Mutations in a minibinder against a putative 3-methyladenine DNA glycosylase

The binder covered a surface of loops, strands and short helical segments, rich in tyrosine and arginine, on a putative 3-methyladenine DNA glycosylase from Enterousia. All structures and effects described here were computed, and none was confirmed by experiment.

Target sequence: MPLPREFYLQDPFVAARELVGAWLCRQMPDGSFIRARICELELYLDNDRACHAFGGRCTPRNDAMFMAGGHAYVYLCYGLHNMLNIVLGPAGTPAAVLIRALEYDDCNGPGKLCKTLNITRADNKLDLTRGEKIWIDARDTLPKIKTGPRIGVDYAGADAGLPYRFLIANSPYISKPIK

Starting binder, 70 residues: NIENLDIDDVGNISEKDKKKLKELLKKFGLGKDMSKSEILHLMYYLADEEDAKIVQKYAKEVGVKMDEDF

Co-folded model of the target and the binder:
């Protein structure tokens, strides 16, 4: 049963933590179905120098981030890698989590999971509350969560150290362990 | 306020691409109180995909790494 709009409109830190261990559901175009536990994600907020919408900056590339929570934001990075983000918070206030890994084969990285699940820019702005194509089911077990700095955001200065990466402790499916 | 990157001083970037980079800096309000790396990363993700290639090319010329494992 898809998580409702109200789930995604919660405080972004609450929603982010509750998405750890939740089930990403993908109805594939070929008719097959993948349901995989989210084991690693990163939170991005509008006052955070690592966020693409830092300073309220909105362009056609990132405008999905400004939609109401519960929409997908998918962008293509370096011409090669689709990156799936889950928009959080009320419309007009950009916040999102990047999905970095799933407990599924070939999903231990944000580009890898999109390739495996055939998630592309065609899925940008998809409403995740409708239970069609891509959605998220609530977790059925409470995972042990570890937090740490995000990956690849050293350019953000002091904000690079913010503990906004959330992962299932000791999962072998994560992209990078916390030390 | 748009020239924190010293764009004119980079010899291996065409004048057309330098003009585009200056346009993007101004359009996005980048440069004030930002490092070179911060500006280039934000510019890359704010620009459309064609202009983002220009940003990536410039980042390579000035030694700012934009790649990471996915």
């Amino acid at each position: 049963m898809p998580l409702p709009r109200e789930f995604y409109l919660q405080d972004p830190f609450v929603a982010a933590r509750e998405l750890v261990g939740a089930w990403l559901c993908r109805q594939m175009p070929d008719g097959s179905f993948i349901r995989a536990r989210i084991c690693e994600l990163e939170l991005y907020l509008d006052n955070d120098r690592a966020c693409h919408a830092f300073g309220g900056r909105c362009t056609p590339r990132n405008d999905a981030m400004f939609m109401a929570g519960g929409h997908a934001y998918v962008y293509l990075c370096y011409g090669l890698h689709n990156m799936l983000n889950i928009v959080l918070g009320p419309a007009g206030t950009p916040a999102a989590v990047l999905i970095r890994a799933l407990e599924y084969d070939d999903c231990n990285g944000p580009g890898k999971l999109c390739k495996t699940l055939n998630i592309t820019r065609a899925d940008n702005k998809l409403d995740l509350t409708r239970g069609e194509k891509i959605w998220i089911d609530a977790r059925d077990t409470l995972p042990k969560i570890k937090t740490g700095p995000r990956i690849g955001v050293d350019y953000a200065g002091a904000d690079a150290g913010l503990p906004y990466r959330f992962l299932i402790a000791n999962s072998p499916y994560i992209s990078k362990p916390i030390k | 306020n748009i020239e924190n990157l010293d764009i004119d001083d980079v010899g291996n970037i065409s004048e057309k691409d330098k003009k585009k980079l200056k346009e993007l800096l101004k359009k996005f309000g980048l440069g004030k109180d930002m490092s070179k790396s911060e500006i280039l990363h934000l510019m890359y993700y704010l620009a459309d995909e064609e202009d983002a290639k220009i940003v990536q090319k410039y980042a390579k010329e000035v030694g700012v790494k934009m790649d990471e494992d996915f």

Each round mutated the binder and compared the result with the best design so far.

1. H41N made predicted binding much weaker. In binder helix 2, His41 had rested against target Tyr155. The smaller asparagine may have offered that ring too little surface, but the variant could not be placed reliably, so the cause remained uncertain. The starting design was kept.

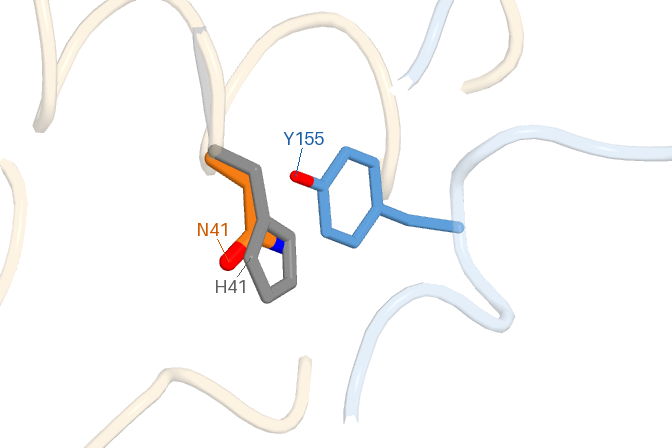
H41N beside target Tyr155, with the variant overlaid on the earlier pose, the old side chain gray, the new one orange and target residues blue. Dashes in these pictures mark polar contacts in a single prediction; only those that persist from model to model count as bonds in the text.

2. Y44M+Y45Q was predicted to bind better and became the best design so far. In helix 2, binder Tyr45 had lain against target His52, Tyr75 and Cys77. Glutamine still touched Cys77 and formed hydrogen bonds with His52 and Tyr155, suggesting that this site suited a polar amide. Binder Met44 lacked the tyrosine's hydrogen bond to target Arg61 but stayed against Tyr78, pairing with it backbone to backbone. Neither mutation was tested alone.

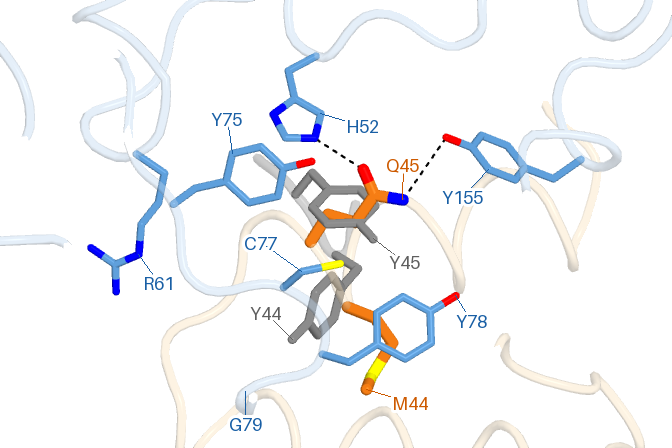
Y44M+Y45Q with target His52, Arg61, Tyr75, Cys77, Tyr78 and Tyr155.

3. D9E+Q45H+K53P+Y58F was a poorer predicted binder and was dropped. Binder His45 kept the hydrogen bond to target His52 and lay among Tyr75, Cys77 and Tyr78, but lost the bond to Tyr155. The other mutated positions made no lasting target contact. The lost bond may have mattered, as may the proline in helix 3, since proline tends to disrupt helices.

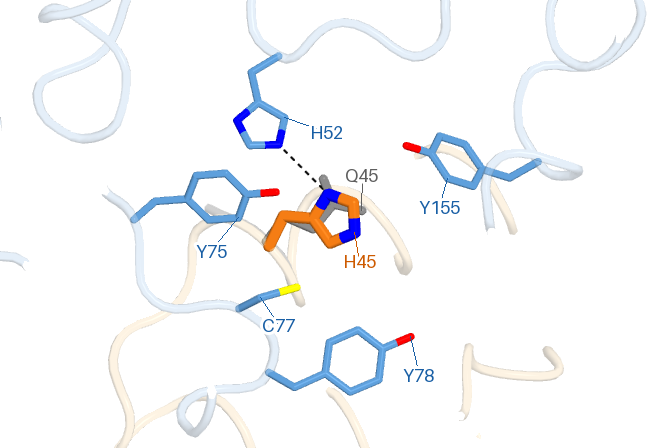
Q45H with target His52, Tyr75, Cys77, Tyr78 and Tyr155.

4. With K27E+L42H+Y58F+E68K, predicted binding was stronger, and all four mutations were carried forward. In helix 1, binder Lys27 had sat near the like-charged target Arg61, whereas glutamate formed a salt bridge with it. Binder His42, in helix 2, retained leucine's contact with target Tyr155, added one with His52 and hydrogen-bonded to the Arg49 backbone. In the binder's tail, Lys68 newly reached target Tyr78, while Phe58 stayed off the interface. Charge matching and the added hydrogen bond were plausible, though inseparable, contributors.

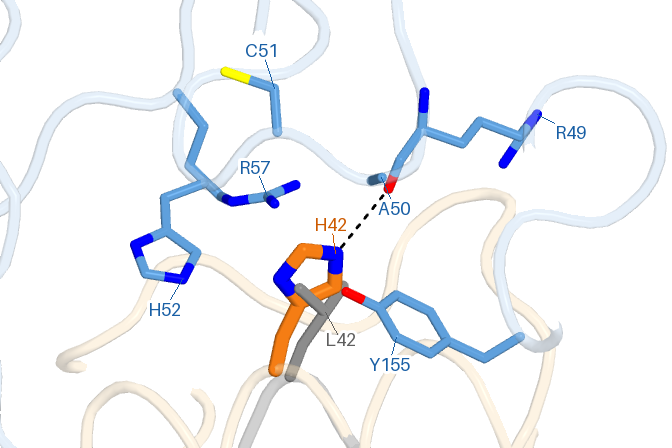
L42H with target Arg49, His52, Arg57 and Tyr155.

5. L46M+A52G was expected to hurt considerably and was discarded. Binder Met46, in helix 2, touched target His52 as leucine had, and its backbone hydrogen-bonded to Arg61. Glycine removed binder Ala52's faint contact with target Tyr78 and Gly79, and binder Glu49 lost its hold on Leu76 and Arg121. A flexible glycine may have loosened helix 3, which carried Glu49.

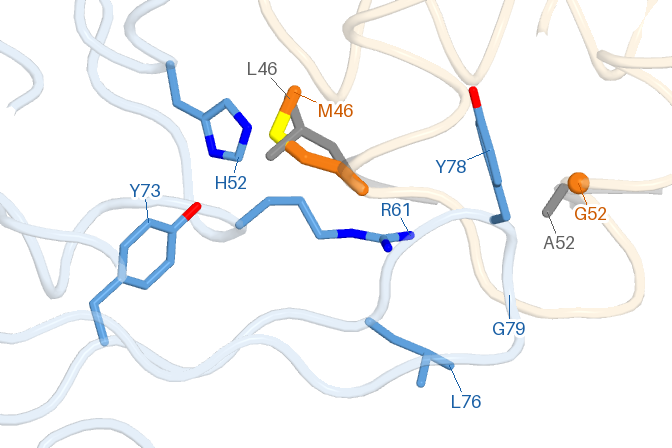
L46M+A52G with target His52, Arg61, Leu76, Tyr78 and Gly79.

6. S37H+E38F, both in helix 2, was predicted to bind far worse and was not kept. Binder residue 37 only grazed target Tyr155 in either form. Phe38 lay against target Arg49, Phe54 and Arg57 but could not replace glutamate's salt bridge to Arg49. Binder Asp33 also lost its backbone hydrogen bond to that arginine, which appeared to prefer an acidic partner to an aromatic one.

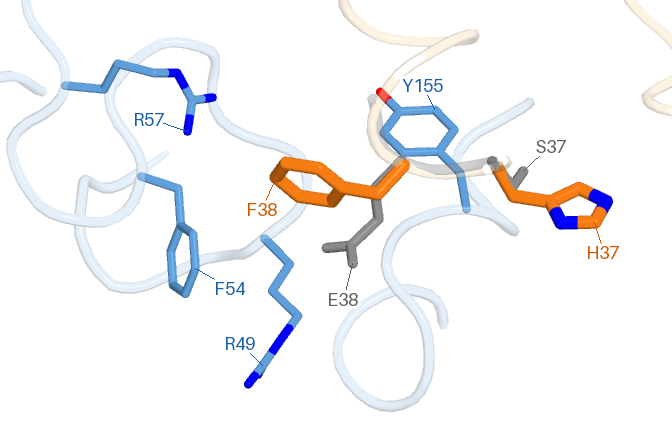
S37H+E38F with target Arg49, Phe54, Arg57 and Tyr155.

7. H41N, repeated on the current design, was expected to help and was adopted. Binder Asn41 touched target Tyr155 as histidine had. In the tail, binder Asp67 gained a backbone hydrogen bond to target Tyr78 and a contact with Gly152, despite approaching the like-charged Asp154. The smaller side chain may have let the tail settle. The contrast with round 1 suggested that asparagine needed the intervening mutations, perhaps because binder His42 and Gln45 now also held Tyr155.

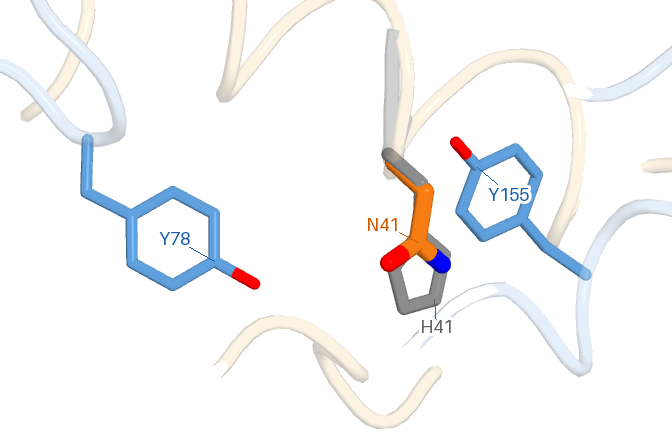
H41N with target Tyr78 and Tyr155.

8. F28L+D48T left predicted binding essentially unchanged, and the best design so far stayed in place. In helix 1, binder Leu28 leaned on target Arg61 as phenylalanine had. In the loop after helix 2, neutral Thr48 only brushed that arginine, giving up aspartate's salt bridge. The contacts did not explain why this loss carried no net cost.

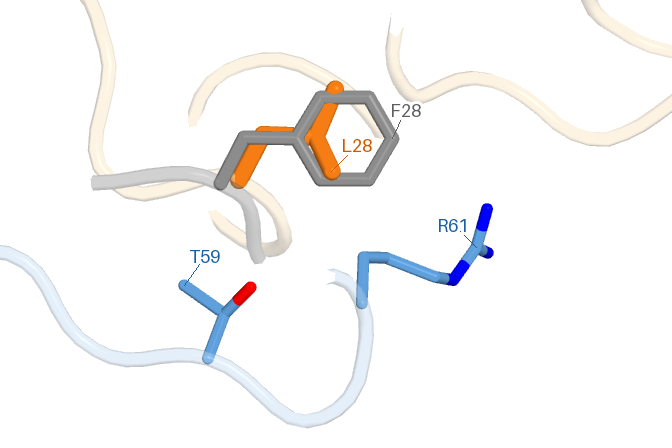
F28L with target Thr59 and Arg61.

9. D33E+M44K+Q45R+E49K gave a much poorer predicted binder and was rejected. No dependable arrangement of the complex emerged. Previously, the backbone of binder Asp33 had bonded to target Arg49, Met44 had paired with Tyr78, Gln45 had bonded to His52 and Tyr155, and Glu49 had formed a salt bridge with Arg121. The added positive charges probably suited this arginine-rich surface poorly.

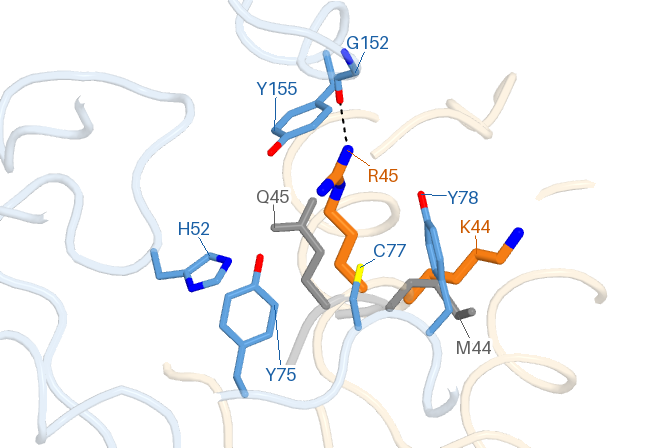
M44K+Q45R with target His52, Tyr75, Cys77, Tyr78 and Tyr155.

10. Predicted binding was weaker with D51F, which was set aside. In helix 3, binder Asp51 had only skimmed target Arg61, and phenylalanine found no steady partner. Even a loosely placed acid may have complemented the arginine, although so faint a contact explained little.

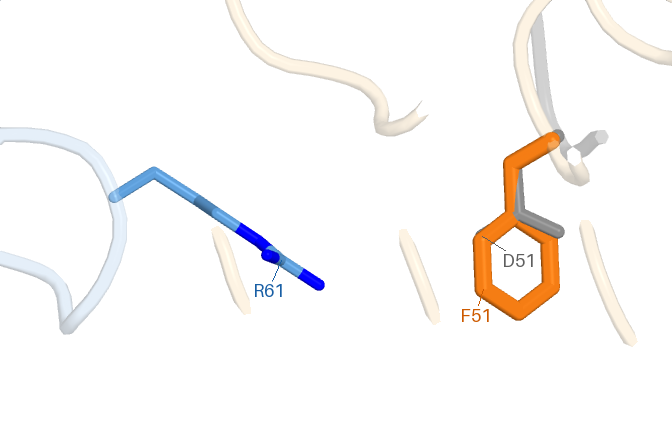
D51F near target Arg61.

11. E27L+L30W+K68R+D69E was predicted to bind worse and was not retained. Binder Leu27 traded the salt bridge with target Arg61 for contact with Pro60, while the loop residue Trp30 touched Arg57 as leucine had. Binder Arg68 kept lysine's contacts with target Tyr44, Cys77 and Tyr78 and added bonds to Glu42 and the Ile151 backbone, but approached the positive Arg100. Binder Glu69 paired with target Lys176 instead of Arg100. The new contacts apparently did not offset the disturbed arginine pairings.

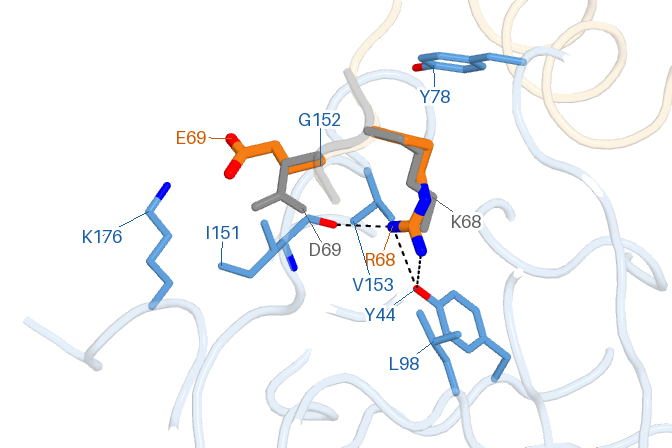
K68R+D69E with target Tyr44, Tyr78, Ile151 and Lys176.

12. I39L+N41H+H42Q+Q45G, all in helix 2, weakened predicted binding sharply and was discarded. Binder Gly45 had no side chain to hydrogen-bond with target His52 and Tyr155, and may have destabilized the helix. Binder Gln42 added hydrogen bonds to target Cys51 and Arg57 but left Tyr155. His41 still touched Tyr155, yet its return coincided with the loss of the binder Asp67 contacts gained in round 7. Position 39 remained off the interface.

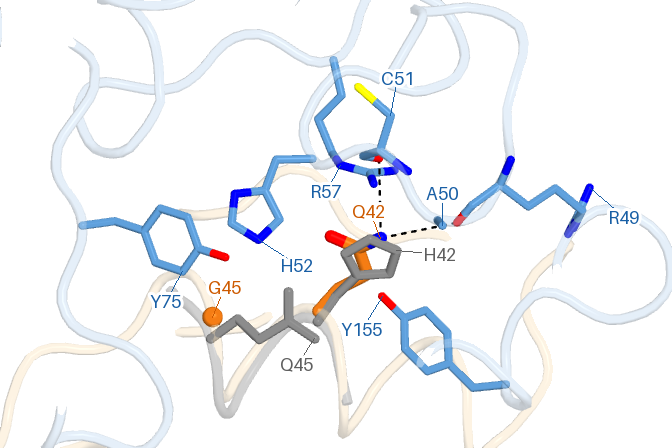
H42Q+Q45G with target Arg49, Cys51, His52, Arg57, Tyr75 and Tyr155.

13. H42K+Q45M+M66L+K68Y was expected to hurt greatly and was dropped. The variant had no trustworthy placement on the target. It replaced both binder residues that had spanned target His52 and Tyr155, along with tail residues that had lain against Tyr78. Methionine could not reproduce the hydrogen bonds of Gln45, but no single cause could be assigned.

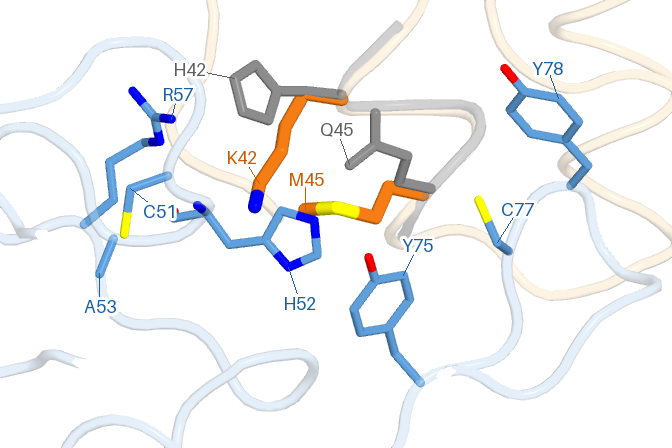
H42K+Q45M, overlaid on the earlier pose, with target His52, Arg57, Tyr75, Cys77 and Tyr78.

14. D48T alone made a poorer predicted binder and was not adopted. As in round 8, binder Thr48 lost the salt bridge to target Arg61, so the negative charge appeared useful here. F28L may have compensated in that round, although the contacts did not show how.

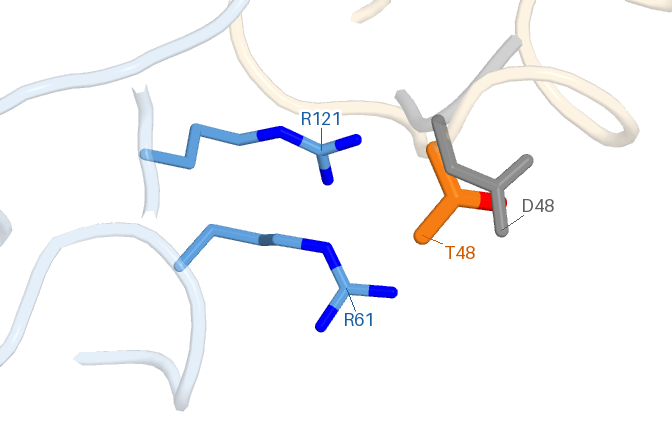
D48T with target Arg61 and Arg121.

15. For D33A+L46I+A47L+E49R, predicted binding was far weaker, and the variant was rejected. Binder Ala33 and Ile46 lost backbone hydrogen bonds to target Arg49 and Arg61, respectively, although Ile46 reached Tyr75 and Leu47 settled against Arg61. Arginine at binder position 49 kept contact with target Gly79 but lost Leu76 and the salt bridge to Arg121, which binder Asp48 took up. As in round 9, reversing this charge was a plausible but unisolated cause.

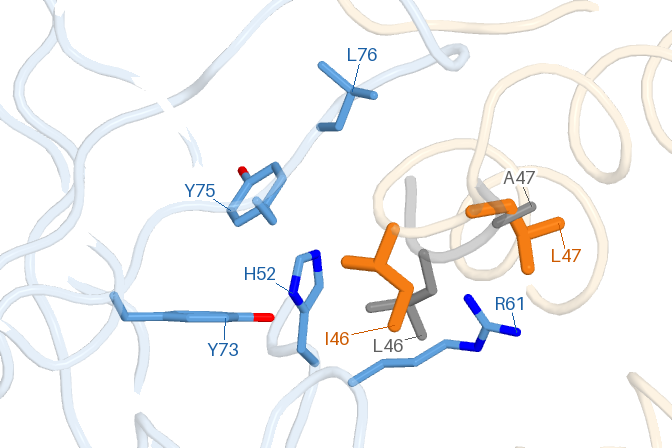
L46I+A47L with target His52, Arg61, Tyr75 and Leu76.

The best design overall came from round 7 and carried K27E+H41N+L42H+Y44M+Y45Q+Y58F+E68K. It was predicted to bind far better than the starting design, with a confidently modelled interface.

Final binder: NIENLDIDDVGNISEKDKKKLKELLKEFGLGKDMSKSEILNHMMQLADEEDAKIVQKFAKEVGVKMDKDF

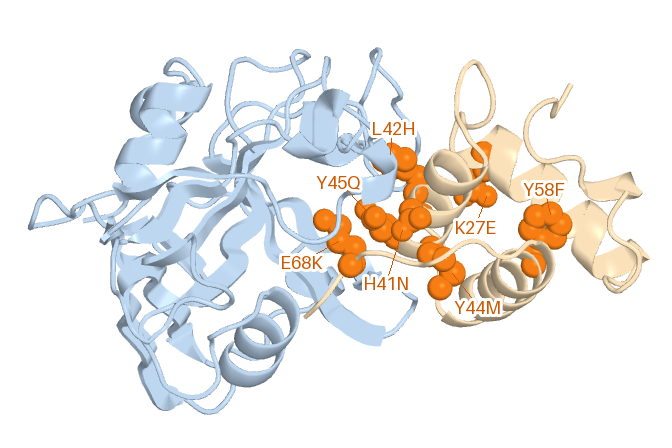
The final complex, with the target pale blue, the binder pale orange and side chains that differ from the start shown as orange spheres.

The predictions favored acidic binder residues facing the target's arginines: Glu27 and Asp48 at Arg61, Glu38 at Arg49, Glu49 at Arg121 and Asp69 at Arg100. In helix 2, they favored hydrogen-bonding side chains, His42 and Gln45, against target His52 and Tyr155, with the small Asn41 beside them only once the earlier mutations were present. Binder Met44, Met66, Lys68 and Phe70 surrounded target Tyr78, and Leu46 lay against His52 and Arg61, though their separate contributions were untested. The predictions disfavored removing or reversing the acids, replacing Gln45, and putting glycine or proline into the helices. Most of these cautions came from combined mutations, and only D48T and D51F tested the loss of an acid on its own.